Student: The target is an arsenate reductase family protein from Bacilli: MLTLYHYPKCATSRKGKAWLDRHGLSYRIVDIVAETPDIETLRDLWQKSGLPLDRWFNPSSGLYRELGLKDRLPSMSDDEKLRLLAAHGKLIRRPVITDGKRVTIGFDEATMERVWLRGEGA

The starting minibinder is: SEEEEEEILLREVREAVKEILKSKSERKQEKVVEEAQEIVREAVKEGDFYSAWKYIVMKLDDLYKIVGDDEAHTDIYYALEELVQKYFRRVAAQ

Here is the predicted structure of the unmutated complex.
Amino acid sequence: MLTLYHYPKCATSRKGKAWLDRHGLSYRIVDIVAETPDIETLRDLWQKSGLPLDRWFNPSSGLYRELGLKDRLPSMSDDEKLRLLAAHGKLIRRPVITDGKRVTIGFDEATMERVWLRGEGA
Amino acid sequence: SEEEEEEILLREVREAVKEILKSKSERKQEKVVEEAQEIVREAVKEGDFYSAWKYIVMKLDDLYKIVGDDEAHTDIYYALEELVQKYFRRVAAQ
């Protein structure tokens, strides 16, 4: 069973959902803004993603700009970054897709095919 | 060649930006295309996707000044990220 962390207002998140539907994959949806994951859930997802934590941020959001994160992220600890993401779901890069063991973030067909259709790790 | 892959990237960026901004004037579209193409042209010189991505992020405020619309800005950012990632995959496959 897949979980899709989704933001309906985001075009890229909708592409991820459409991709899952097109390939007949079953999933449950979590609205990443209305039901933002707590810090321990985000830490677990981040660690399983194998990506730098900075890649988990949406740098195009108005909140990212308002908070000056371009200049602040380099000096923030991982815990500070995770707290910020858990406090503001709009900052989280989406979509996020997971089966509890593997995680992909963003829309990238090559990675999604490899991980979700061929069963290979991210 | 990397020059050929860069040309594909620049064409793809133009196409994505014009589609996202199709309701705007041609002058606005071309202004944003020029800026977006310059951003990715410089970004790919970083040599790998993560470094290129950091360069794009550093230029997003400049891009926003030209785009002026939060939703279009986000759509353009994701398009640039996706296209630059594809560029590096094509180069690595050479």

All structures and effects here come from comparing computed predictions, not from measurements.

In the first trial, how does the binder with V57K and E81P rank against the starting design?

Tutor: The starting design is predicted to bind far more strongly. Its V57, in helix 3, packs against target P59, and its E81, in helix 4, forms salt bridges with target R55 and R93. The variant has no reliable pose. Lysine brings charge to a nonpolar contact, while proline removes the acid and may distort the helix, so either could be responsible. Neither is kept.

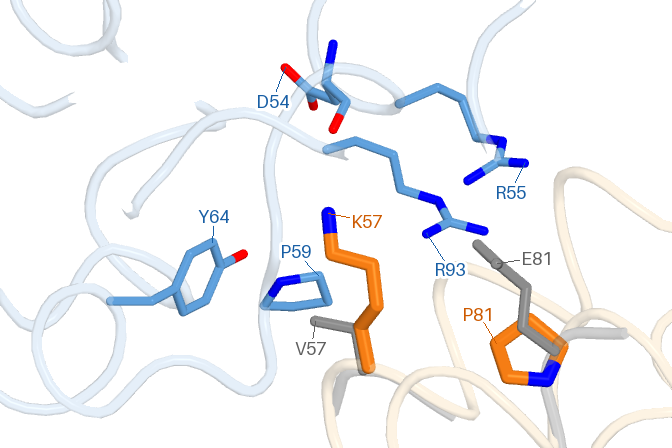
V57K and E81P are overlaid on the earlier pose near target R55, P59 and R93, with old side chains gray, new ones orange and target residues blue. Only one of the repeated predictions is pictured each time, with dashes for its possible hydrogen bonds; only those that persist from model to model count as bonds in the text.

Student: Does W53R weaken or strengthen the binder's grip?

Tutor: Neither; the predicted grip is essentially unchanged. W53, in helix 3, lies against target D54 and R55. Arginine puts a positive charge near target R55 and R93, and binder E81 loses its salt bridge to R55, among other shifts. That looks unfavorable, so the contacts don't explain the tie. W53 stays.

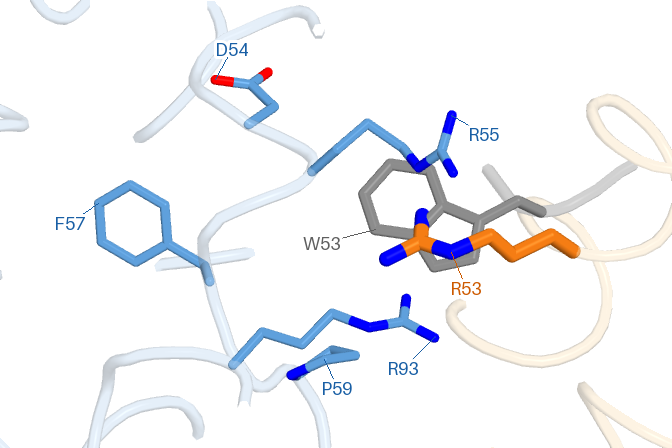
W53R is shown with target D54, R55 and R93.

Student: Does T74S leave binding intact?

Tutor: Yes, and it is predicted to improve it. Both side chains hydrogen-bond from helix 4 to target S60. Elsewhere, binder D61 gains contact with target R65, while binder Y78 leaves target C10 and R93. Shedding the methyl group may let the helix settle differently while preserving the hydrogen bond. T74S is carried forward.

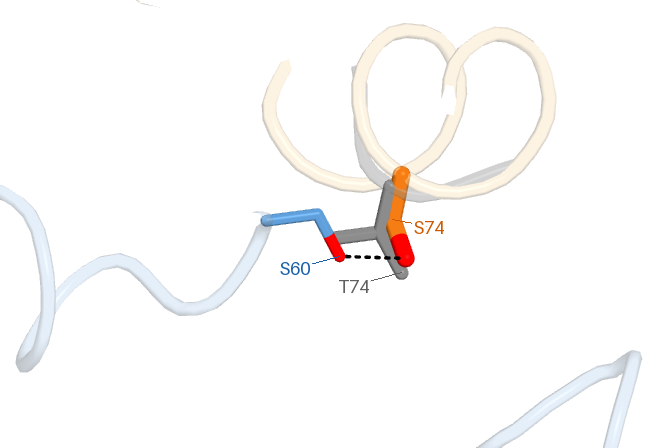
T74S is shown beside target S60.

Student: Is H73F harmful or helpful to the complex?

Tutor: Helpful, in the prediction. Histidine at this helix 4 position only grazes target S60 and R65, whereas phenylalanine packs against S60. The larger, less polar ring probably covers that surface better, although binder D61 loses its contact with R65. H73F joins T74S in the best design so far.

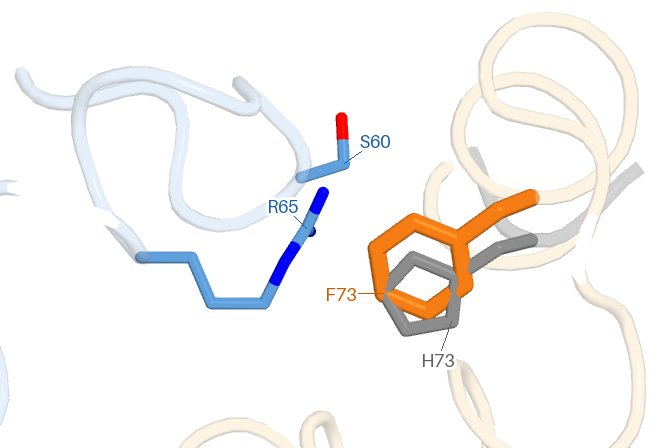
H73F is shown with target S60 and R65.

Student: Is F73T likely to gain or lose affinity?

Tutor: It is expected to lose affinity. The phenylalanine rests on target S60, but threonine makes no lasting contact with the target. Together with the histidine result, this suggests that the position needs enough reach and bulk to lie against S60. F73 stays.

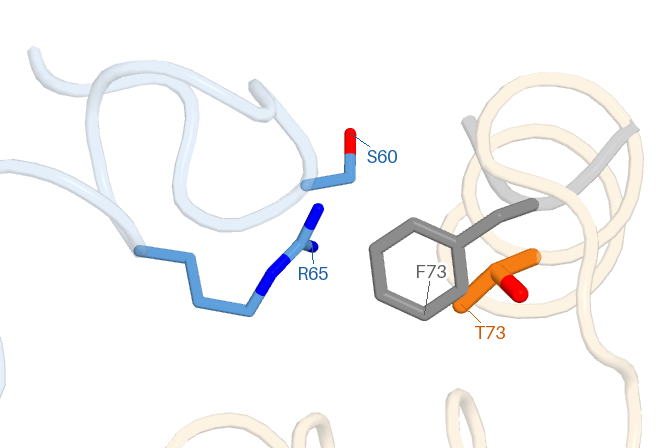
F73T is shown with target S60 and R65.

Student: Which binds more strongly, Y77K or the best design so far?

Tutor: The best design so far, by a wide predicted margin. Y77, in helix 4, packs against the target loop at P59 and S60, and with lysine no dependable pose emerges. A flexible, charged chain is probably a poor replacement for a broad ring against proline. Y77 is retained.

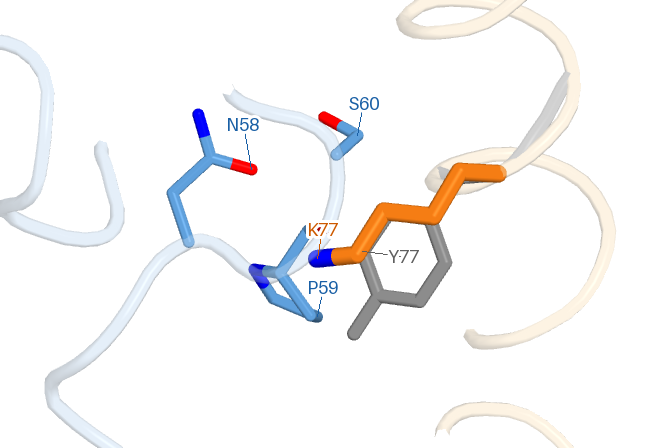
Y77K is overlaid on the earlier pose beside target N58, P59 and S60.

Student: What does D75F do to the grip?

Tutor: The modelled grip hardly changes. D75, in helix 4, just brushes target A11, and phenylalanine packs against it. However, binder Y78, Q85 and R89 lose contacts with target T12, D108 and A110, respectively. The gain and losses may cancel, and the substitution is dropped.

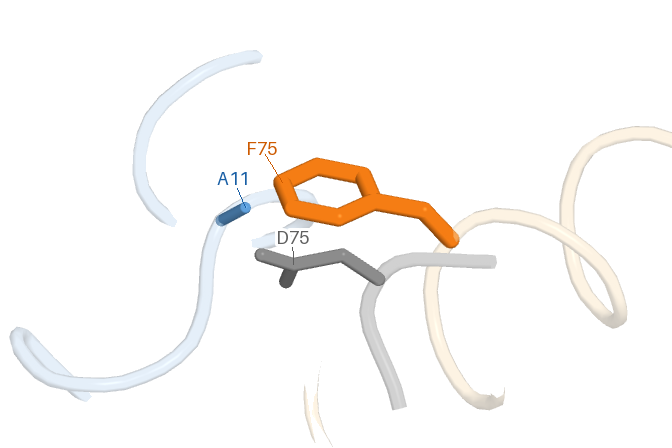
D75F is shown beside target A11.

Student: Does binding survive E81Q?

Tutor: No, it is predicted to be severely impaired. The salt bridges from binder E81 to target R55 and R93 vanish, and the binder adopts a different pose, with Q81 only skimming target D31 and A34. Glutamine is about the size of glutamate but neutral, which suggests that negative charge anchors the binder at these arginines. The acid stays.

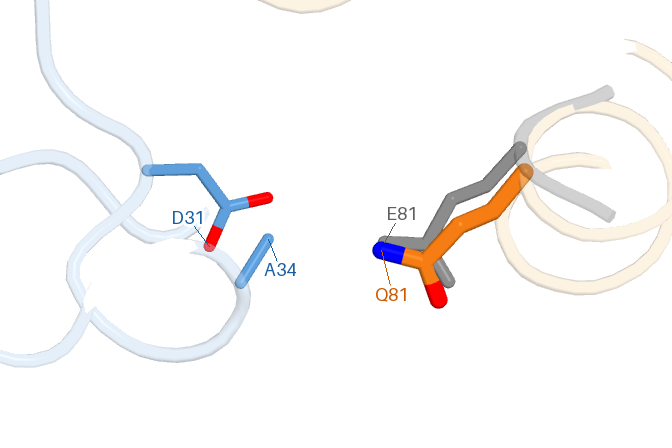
E81Q is shown near target D31 and A34, with the old binder overlaid on the new pose.

Student: Does Y50A help or harm the complex?

Tutor: It is predicted to do great harm. Y50, in helix 3, packs against target P52 and R55, while alanine keeps no stable contact. An aromatic face suits both a proline ring and the long side chain of arginine, and a methyl group presumably cannot reach them. Y50 remains.

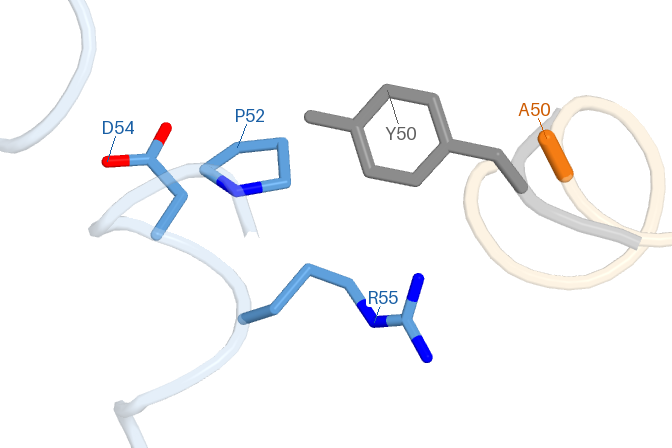
Y50A is shown with target P52, D54 and R55.

Student: Should S23K with E81D gain or lose affinity?

Tutor: The pair is expected to gain affinity. Binder position 23 lies in a loop and stays clear of the target with either residue. D81 preserves the salt bridges to target R55 and R93, though binder Q85 loses its hydrogen bond to target D108. The shorter acid may fit the arginines better, but this trial cannot separate the substitutions. Both are carried forward.

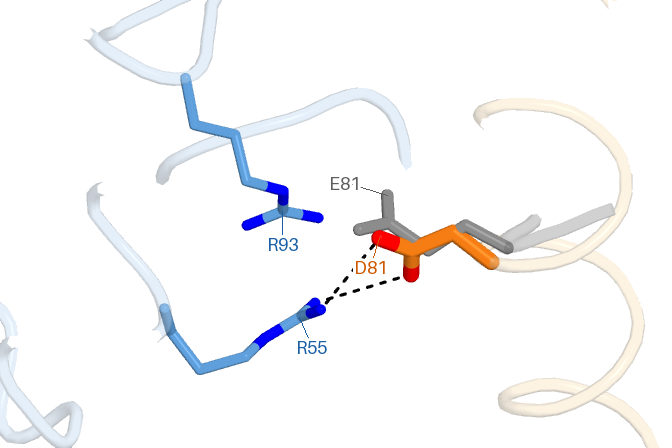
E81D is shown with target R55 and R93.

Student: How does Y78D with R89S rank against the best design so far?

Tutor: Their predicted binding looks equivalent. Both positions are in helix 4. Y78 packs against target T12 and N58 and hydrogen-bonds to N58, whereas aspartate hydrogen-bonds to T12. Serine gives up R89's salt bridge to target D108 and its packing on target A110. Binder D81 also loses its bridge to target R93. Either these contacts are dispensable here or the new bond compensates. Neither substitution is kept.

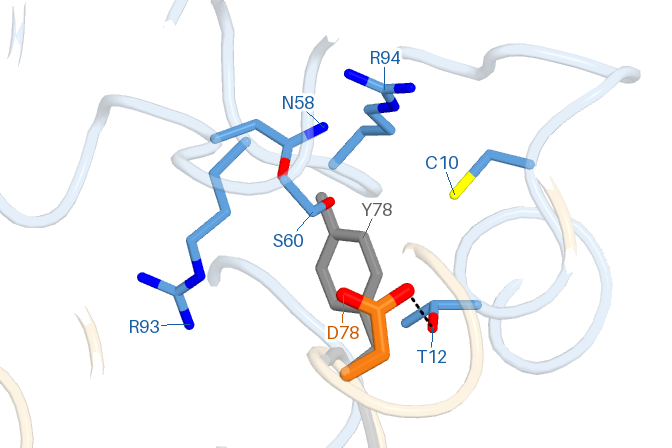
Y78D is shown with target T12, N58 and R93 among the surrounding residues.

Student: Do I56M and Y77F together tighten or loosen the grip?

Tutor: They loosen it greatly, according to the prediction. Position 56, in helix 3, has no persistent target contact before or after, and F77 packs against target P59 and S60 as tyrosine does. Binder W53 gains contact with P59, but binder D81 loses its salt bridge to target R55. The missing hydroxyl could matter, or methionine could disturb the binder's own packing; the trial cannot tell which. Both are discarded.

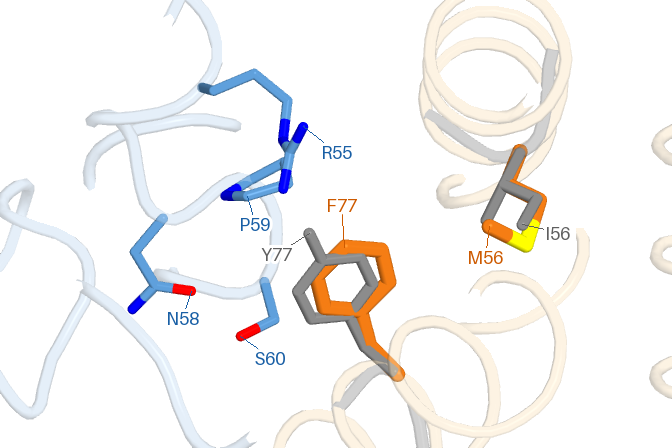
Y77F and I56M are shown with target R55, N58, P59 and S60.

Student: Do D70E and E82M leave binding intact?

Tutor: Yes, predicted binding is essentially untouched. In helix 4, either acid at position 70 forms a salt bridge with target R65. Methionine sacrifices E82's bridge to target K15 and only grazes target F107. That bridge may contribute little, unless the longer acid at 70 offsets its loss. The best design so far stands.

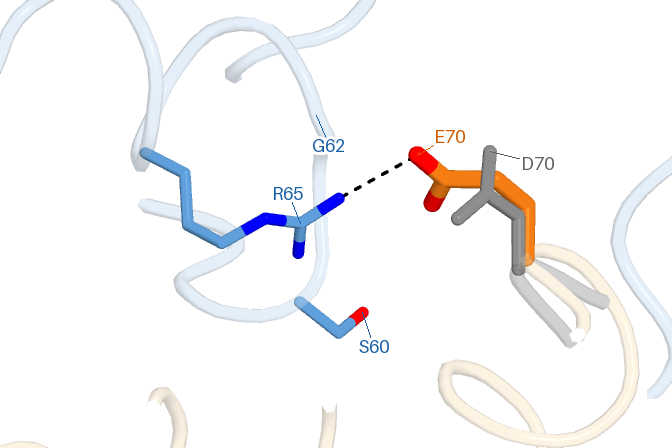
D70E is shown with target S60, G62 and R65.

Student: Is E26K with D48S harmful or helpful?

Tutor: Neither; the computed effect is roughly neutral. Binder position 26 is in helix 2 and position 48 is in a loop, and neither engages the target before or after. Charge away from the interface seems to matter little in this case. The pair is not adopted.

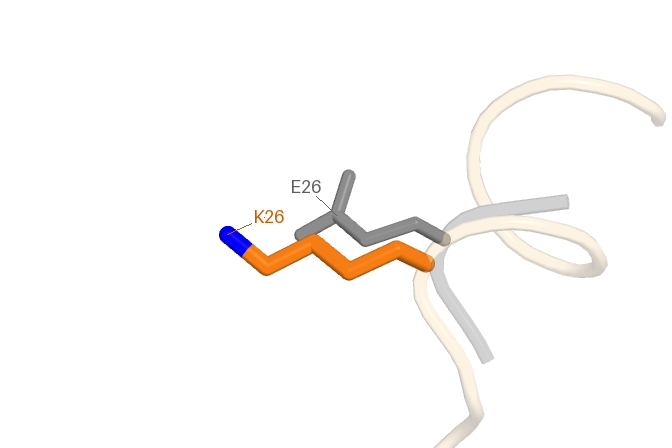
E26K is shown with no target residue close enough to draw.

Student: Would Y78W raise or lower affinity?

Tutor: Probably neither; predicted affinity holds. Tryptophan keeps the packing against target T12 and N58 and reaches target R93, but lacks tyrosine's hydrogen bond to N58. The extra surface may simply balance the lost bond. Y78 stays.

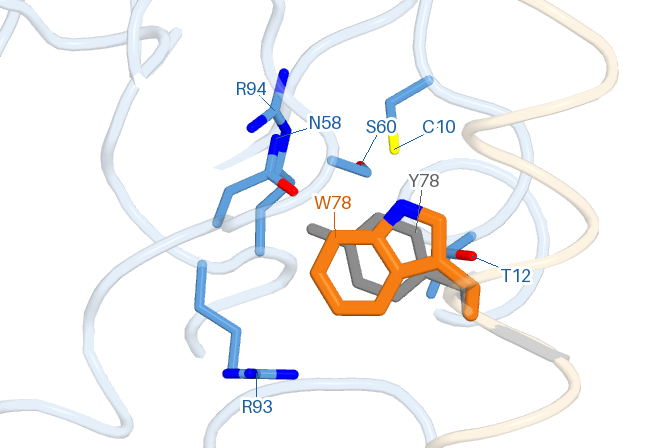
Y78W is shown with target T12, N58 and R93 among the surrounding residues.

Student: Which binds more strongly, D81E with Q94L or the best design so far?

Tutor: The best design so far is predicted to be stronger. Glutamate still bridges to target R55 and R93, and position 94, at the binder's tail, stays out of contact with either residue, so the contacts don't explain the drop. It agrees with the S23K and E81D trial in suggesting a preference for aspartate, but each comparison includes a second substitution. Neither change is kept.

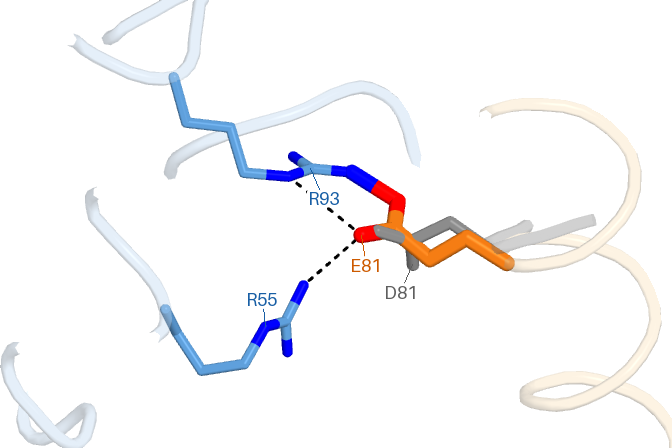
D81E is shown with target R55 and R93.

Student: Which design is best overall?

Tutor: The one carrying S23K, H73F, T74S and E81D, which has a confidently modelled interface and is predicted to bind far better than the starting design: SEEEEEEILLREVREAVKEILKKKSERKQEKVVEEAQEIVREAVKEGDFYSAWKYIVMKLDDLYKIVGDDEAFSDIYYALDELVQKYFRRVAAQ

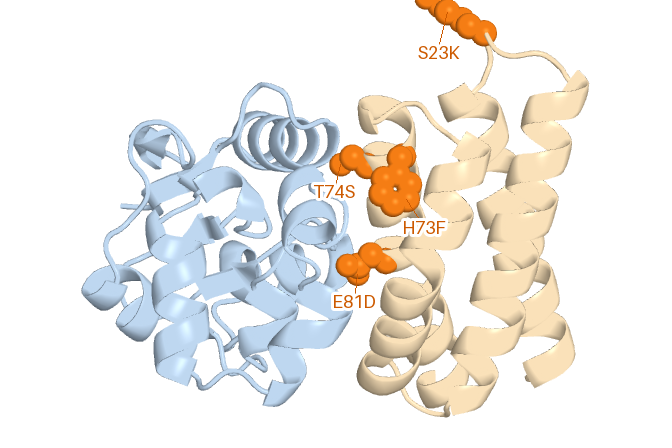
The final complex has the target in pale blue, the binder in pale orange and the side chains that differ from the start as orange spheres.

Student: What does this target want from a binder?

Tutor: The predictions favor helices 3 and 4 covering target R55, R93 and the loop at P59 and S60. They favor an acid at binder position 81 facing the arginines, possibly aspartate over glutamate, and Y50 against target P52 and R55. At the loop, they favor the rings of Y77 and F73, with a small hydrogen-bonding serine at 74.

Binder V57 packs against target P59 and Y64, and binder D61 and D70 pair with target K70 and R65, though no trial isolates their value. Binder positions 53, 75 and 78 appear more tolerant, as do 82 and 89 in paired trials.

The predictions argue against neutralizing position 81, shrinking the side chains at 50 or 73, or putting lysine at 77. They also disfavor V57K with E81P, and I56M with Y77F, however conservative that pair looks.